Biochemist: How does a nanobody grip a mostly helical surface where small hydrophobic side chains lie among charged ones? It has to bury the former without leaving the latter short of water or partners. The target here is valyl-tRNA synthetase from Vibrionaceae, possibly just one domain.

Target sequence: MNKVKMAIVAGSLMLATGHAYAVSDSAKIGANAGAMIYCYEHVASPSQHAKYKLLKLNTYDEYKKLPDGARAKALVVKKAAEDGDYLGDRLDKGRCDSLRKMLYIKYN

Starting nanobody: QVQLQESGGGLVQPGGSLRLSCAASGFTIRKAFMSWVRQAPGEGREWVSGIVVNDDTTDYADSVKGRFTIARDNVKNTLYLLMDSLKSDDTAVYYCAKITFLSRRGNVGVEYSWGQGTQVTVSS

In silico complex, binder last:
């Protein structure tokens, strides 16, 4: 007899495999990976392609290294950002520029 | 009304194979983020595999990579988990889940809708 718990979900917290990883950190990592895909494909000028391509690789690598439960959540957020939805905010040239500069500092 | 019904579990020897099925109703899996999660006796739930059905993007827990394959049949509205090279550590109740992404004004939520589960037992 399986006593399925978790039928009552408060909505914003994912509890897939224990509770060891912070939700906001994994979501941001997923969002950044998706954003670099979106910005590369839809916003980058020709002179920016090499930098965005590098950041796509760096953000993807960080996403892939997430623990399993955190990576599952990050995947959902990543797919939204690939469509331009960065944590609930629409990606445009200005936001892409800000993210690119921030992430470049993060990865050097 | 979202409903998920898992089936295909059973008793199998180490090294054996099983195919789990998850019949979905109340929504179309084609537009959904779907996943398999398992729970061993006395333990928390462990994510196993996920798929963005629309473009077949898949991902797997490290413990099952190369042995398990997530798949879908959009016509039957059914999700599958193909399990090969089963080990005793794979013994668990396996749940199918629909994942809903909720985003509002910078707040991010991920919500799971669960099925009833199907028991997989790997024993020699």

Structural biologist: All the structures and binding effects we discuss are computed, and none is an experimental measurement. Numbering runs sequentially along each chain, without an antibody scheme. The starting nanobody has no reliable predicted pose.

Biochemist: What does Asp55Asn in the binder's CDR2 do?

Structural biologist: Predicted binding is reduced, so the parent stays. The mutation removes a negative charge while keeping the shape, but neither version docks reliably enough for contacts to explain the result.

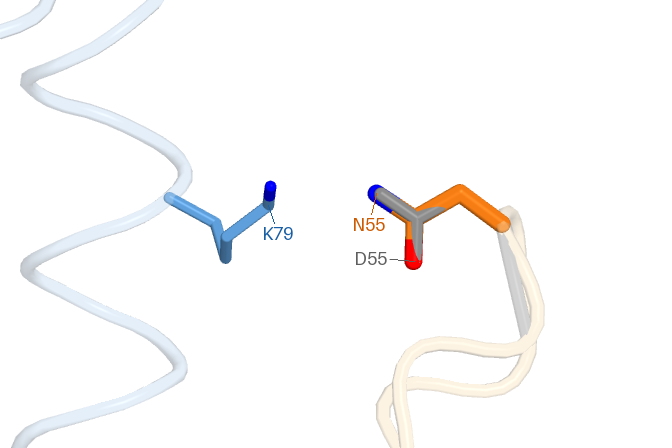
Asp55Asn near target Lys79, old binder overlaid on the new pose, with the old side chain gray, the new orange and target residues blue. The close-ups each come from a single predicted structure, whose polar contacts are dashed; the text follows the consensus of the predictions, so the two can differ.

Biochemist: And Asp59Glu in CDR2 with Val110Thr in CDR3?

Structural biologist: The pair is predicted to be deleterious and is dropped. One lengthens an acid and the other makes a hydrophobic side chain polar. With the pose uncertain, I can't assign a cause.

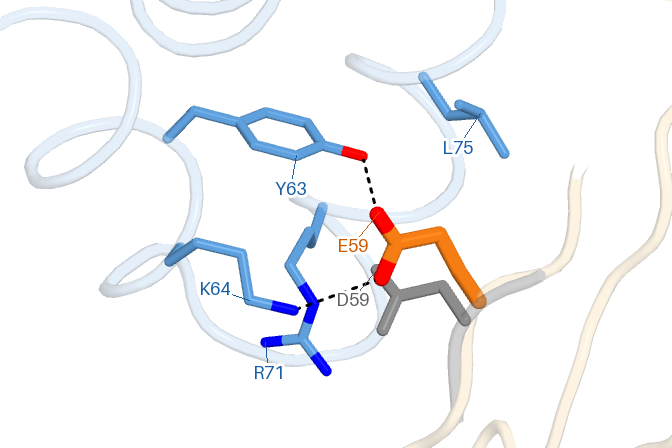
Asp59Glu with target Tyr63, Lys64, Arg71 and Leu75.

Biochemist: What about Phe33Glu in CDR1?

Structural biologist: Computed binding goes down. Trading a ring for a carboxylate may sacrifice useful nonpolar surface, though there is no dependable pose to check that against.

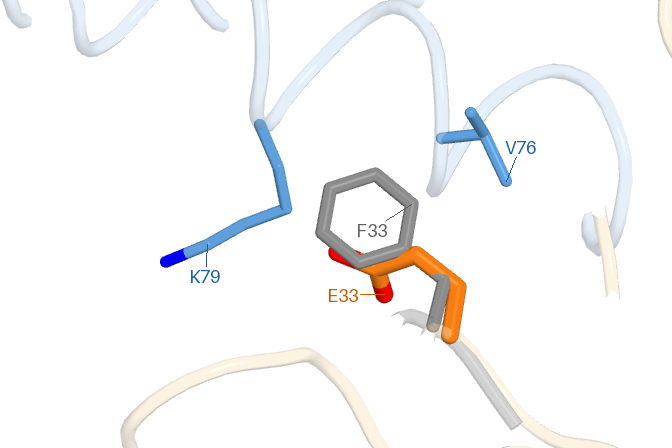
Phe33Glu with target Val76 and Lys79.

Biochemist: How does Val52Ile in CDR2 fare?

Structural biologist: The predicted effect is negative, so the starting sequence remains the parent. Isoleucine adds just one carbon, and the unsettled poses leave the loss unexplained.

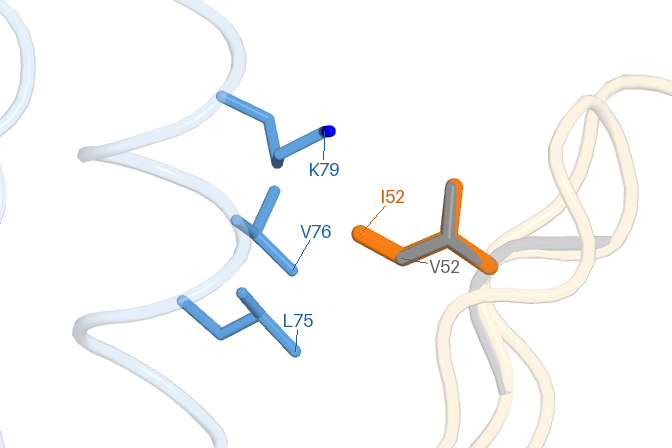
Val52Ile with target Leu75, Val76 and Lys79, old binder overlaid on the new pose.

Biochemist: And Phe101Leu in CDR3?

Structural biologist: Predicted binding is improved, and this candidate becomes the parent. A credible pose appears, with Leu101 resting against target Val76. Two aliphatic side chains make a plausible match, but I can't tell what held phenylalanine back.

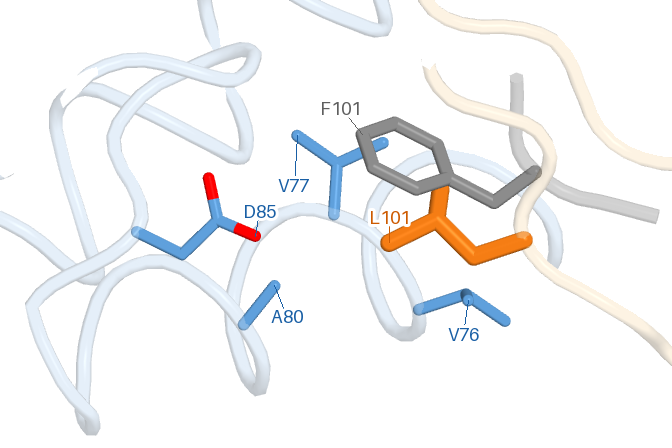
Phe101Leu with target Val76, Val77, Ala80 and Asp85.

Biochemist: What happens with Asp59Gly plus Gly106Arg in CDR3?

Structural biologist: Computed binding goes down sharply. In the parent, Asp59 lies against target Arg71 and forms a salt bridge with it, while Gly106 grazes target Leu87. The candidate has no reliable pose. Losing the acid or crowding the loop with arginine could each be responsible.

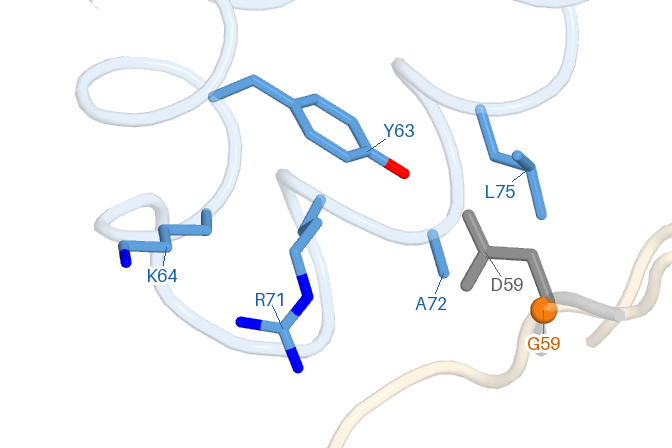
Asp59Gly with target Tyr63, Lys64, Arg71, Ala72 and Leu75.

Biochemist: And Asp59Ala with Val108Trp in CDR3?

Structural biologist: That is predicted to be severely damaging, and the pose again becomes uncertain. Alanine cannot pair with target Arg71, and tryptophan may be too large where Val108 meets target Leu87. Every candidate that replaces Asp59 fares worse, which suggests it matters, though each carries another mutation.

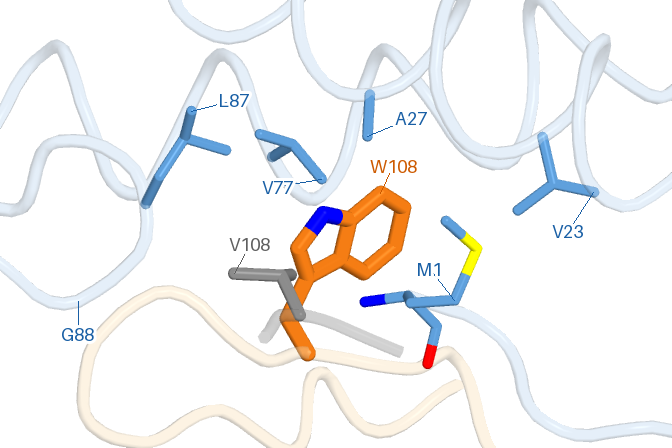
Val108Trp overlaid on the parent's pose, with target Met1, Val23, Ala27, Val77, Leu87 and Gly88.

Biochemist: What of Ser103Thr and Gly109Asn, both in CDR3?

Structural biologist: Predicted binding is essentially unchanged, so neither is kept. The pose shifts, Thr103 settles against target Gly88, which serine only brushes, and Asn109 reaches target Lys5, where glycine has no lasting partner. Extra contact need not bring a gain.

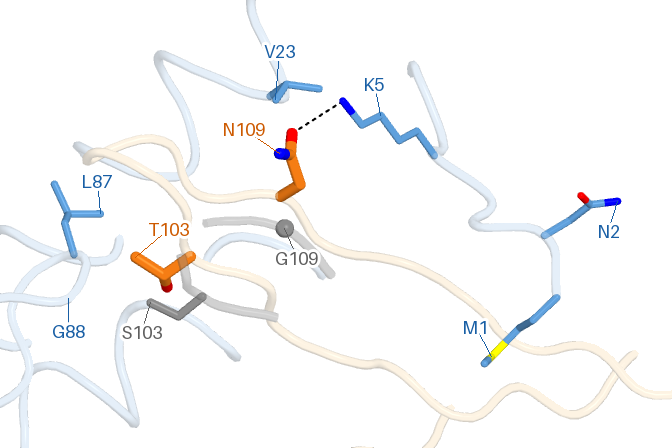
Ser103Thr and Gly109Asn with target Met1, Asn2, Lys5, Val23, Leu87 and Gly88.

Biochemist: What does Phe33Pro do?

Structural biologist: It is predicted to be deleterious. Phe33 covers target Val76 and Lys79, whereas the proline candidate has no trustworthy pose. Proline offers less reach and constrains the backbone, and either could matter.

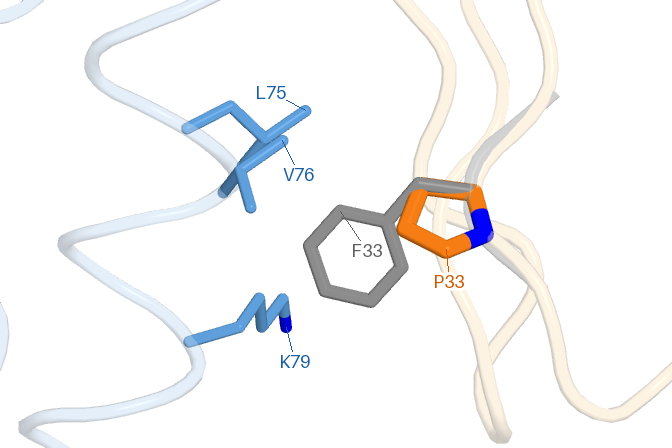
Phe33Pro overlaid on the parent's pose, with target Leu75, Val76 and Lys79.

Biochemist: And Gly109His together with Val110Leu?

Structural biologist: Computed binding goes up greatly, and both pass into the new parent. Val110 touches target Lys73, while Leu110, in a shifted pose, spans Lys73 and Val76. His109, like glycine, makes no persistent contact. Leucine's longer reach is a tempting explanation, but replacing glycine may also reshape the loop, so credit stays with the pair.

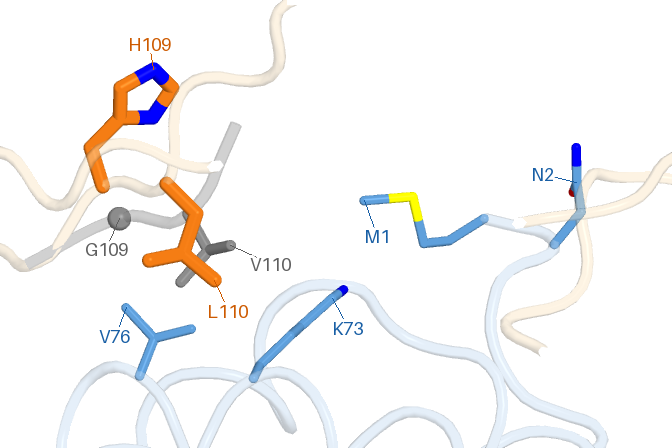
Gly109His and Val110Leu with target Met1, Asn2, Lys73 and Val76.

Biochemist: How about Ile29Leu in CDR1 with Leu110Ile?

Structural biologist: Predicted binding is reduced. Ile110 keeps target Lys73 but loses Val76, while the pose moves and binder Thr57 meets target Leu75. Position 29 has no stable contact either way. Isoleucine, like valine, branches close to the backbone, which may suit position 110 less well, although Ile29Leu could contribute.

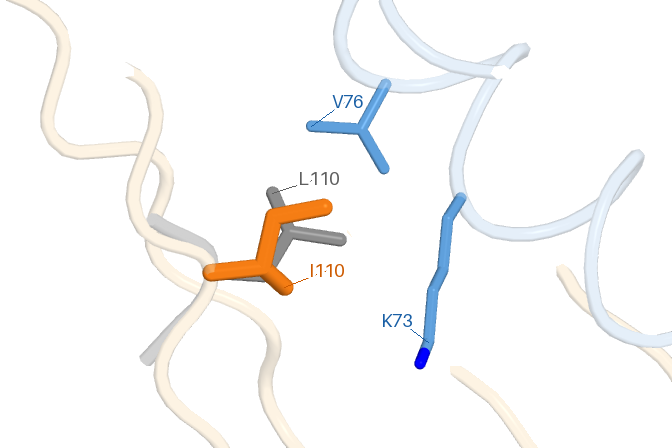
Leu110Ile with target Lys73 and Val76.

Biochemist: What does Asp55Trp give?

Structural biologist: The predicted effect is negative. Asp55 forms a salt bridge with target Lys79, and tryptophan finds no steady partner. Elsewhere, binder Asp59 gains a hydrogen bond to target Tyr63 but stops packing against Arg71, binder Asp62 pairs with that arginine, and binder Glu46 nears the like-charged target Asp68. Since asparagine also fares worse, I infer that position 55 needs its charge.

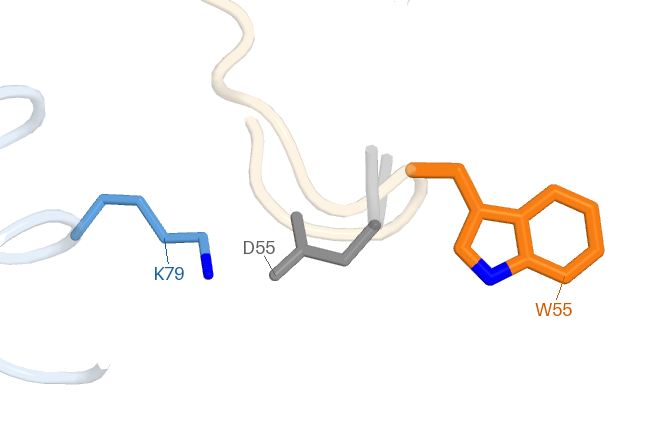
Asp55Trp with target Lys79.

Biochemist: And Val53Pro in CDR2 with Leu101Tyr?

Structural biologist: Together they are predicted to be beneficial, and both are carried forward. Pro53 leans on target Lys79, where valine makes no regular contact. Tyr101 keeps leucine's contacts, now target Val76 and Val77, and adds Ala80. Binder Asp59 trades packing against target Arg71 for Leu75 and hydrogen bonds to Tyr63, while binder Glu46 approaches target Asp68. Broader coverage of the helix may explain the gain, but neither mutation is isolated.

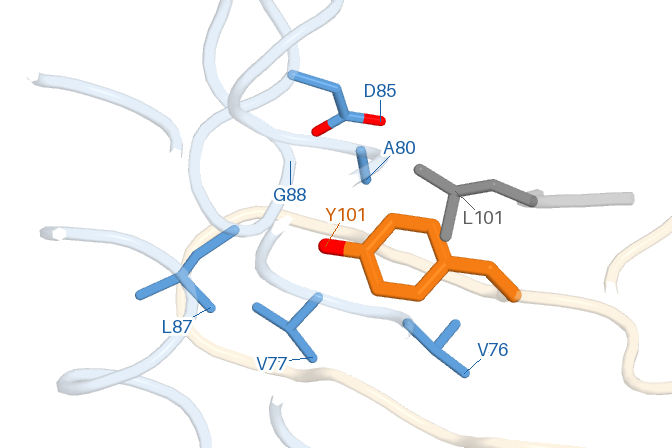
Leu101Tyr with target Val76, Val77, Ala80, Asp85, Leu87 and Gly88.

Biochemist: What about Pro53Asp with Tyr101Trp?

Structural biologist: Predicted binding is greatly reduced. Asp53 makes a salt bridge and a backbone hydrogen bond with target Lys79 but sits near target Asp83. Trp101 keeps target Val76 and Ala80, loses Val77 and reaches Asp85 and Leu87. As the pose shifts, binder Phe33 and Asp55 let go of Lys79, and binder Ser103 loses its hydrogen bond to Asp85. New contacts, from binder Phe33, Ser103 and Val108 to target Leu75, Leu87 and Ala27 respectively, apparently don't compensate.

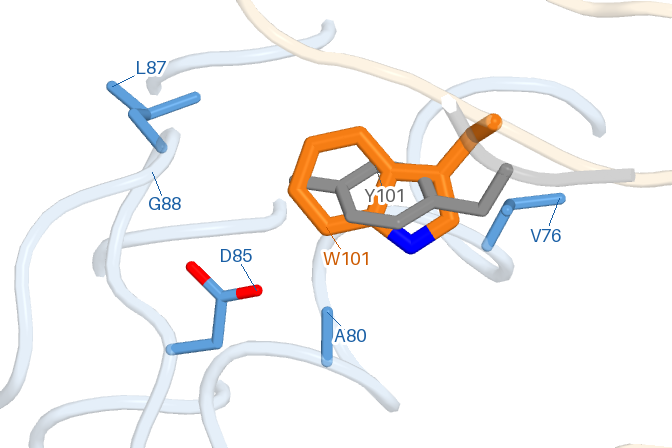
Tyr101Trp with target Val76, Ala80, Asp85, Leu87 and Gly88, old binder overlaid on the new pose.

Biochemist: And Tyr101Lys alone?

Structural biologist: Computed binding goes down. Lysine still touches target Val76 and Ala80 and forms a salt bridge with Asp85, but gives up Val77. Binder Ser103 loses its bond to Asp85, and binder Asp59 leaves target Leu75. The new charge pair seems worth less than what it displaces.

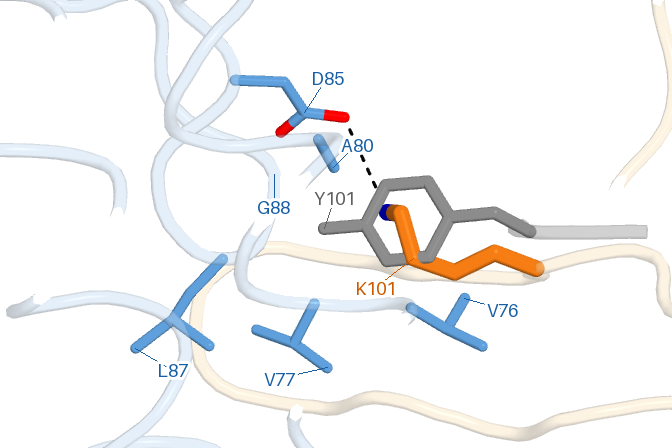
Tyr101Lys with target Val76, Val77, Ala80, Asp85, Leu87 and Gly88.

Biochemist: How does Phe33His fare?

Structural biologist: It is predicted to be neutral, and the parent keeps phenylalanine. Histidine covers the same target residues, Val76 and Lys79. Set beside glutamate and proline, that suggests a flat ring is what counts.

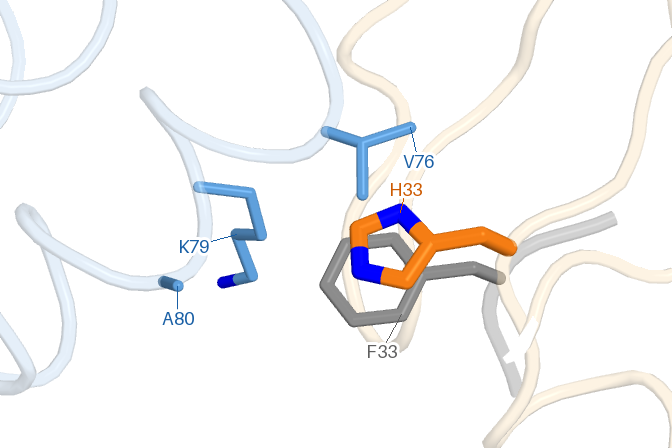
Phe33His with target Val76, Lys79 and Ala80.

Biochemist: Which design is best overall?

Structural biologist: The one carrying Val53Pro, Gly109His, Val110Leu and Phe101Tyr, reached by way of leucine. Its predicted binding is greatly improved over the start, and its interface is modelled with confidence.

Final sequence: QVQLQESGGGLVQPGGSLRLSCAASGFTIRKAFMSWVRQAPGEGREWVSGIVPNDDTTDYADSVKGRFTIARDNVKNTLYLLMDSLKSDDTAVYYCAKITYLSRRGNVHLEYSWGQGTQVTVSS

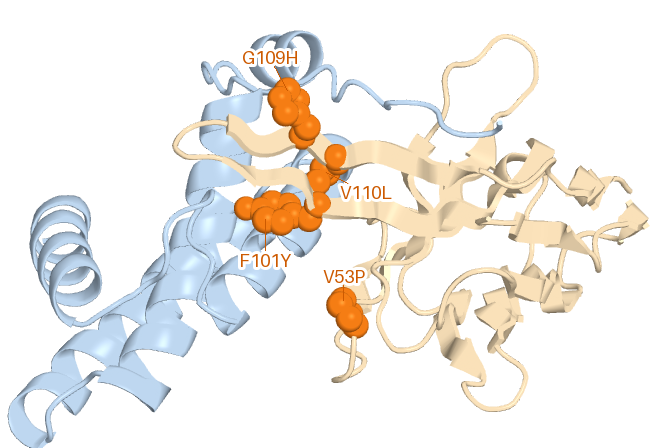
The whole final complex, target pale blue and binder pale orange, with side chains that differ from the start as orange spheres.

Biochemist: So what does this target want from a binder?

Structural biologist: The predictions favor nonpolar cover around target Val76, supplied by binder Phe33, Ile99, Tyr101 and Leu110. That means a flat ring at 33, leucine at 110 alongside His109, and a side chain at 101 that also reaches target Val77, best seen with tyrosine alongside Pro53. Binder Trp47 extends the cover to target Ala72, Val52 to Leu75, and Val108 to Leu87.

Around that patch they favor aspartates at binder 55 and 59, facing target Lys79 and Arg71, and a small hydroxyl side chain at 103 near target Asp85. They argue against removing those acids, against glutamate or proline at 33, isoleucine at 52 and lysine at 101, and, less certainly because the mutations come in pairs, against tryptophan at 101 or 108.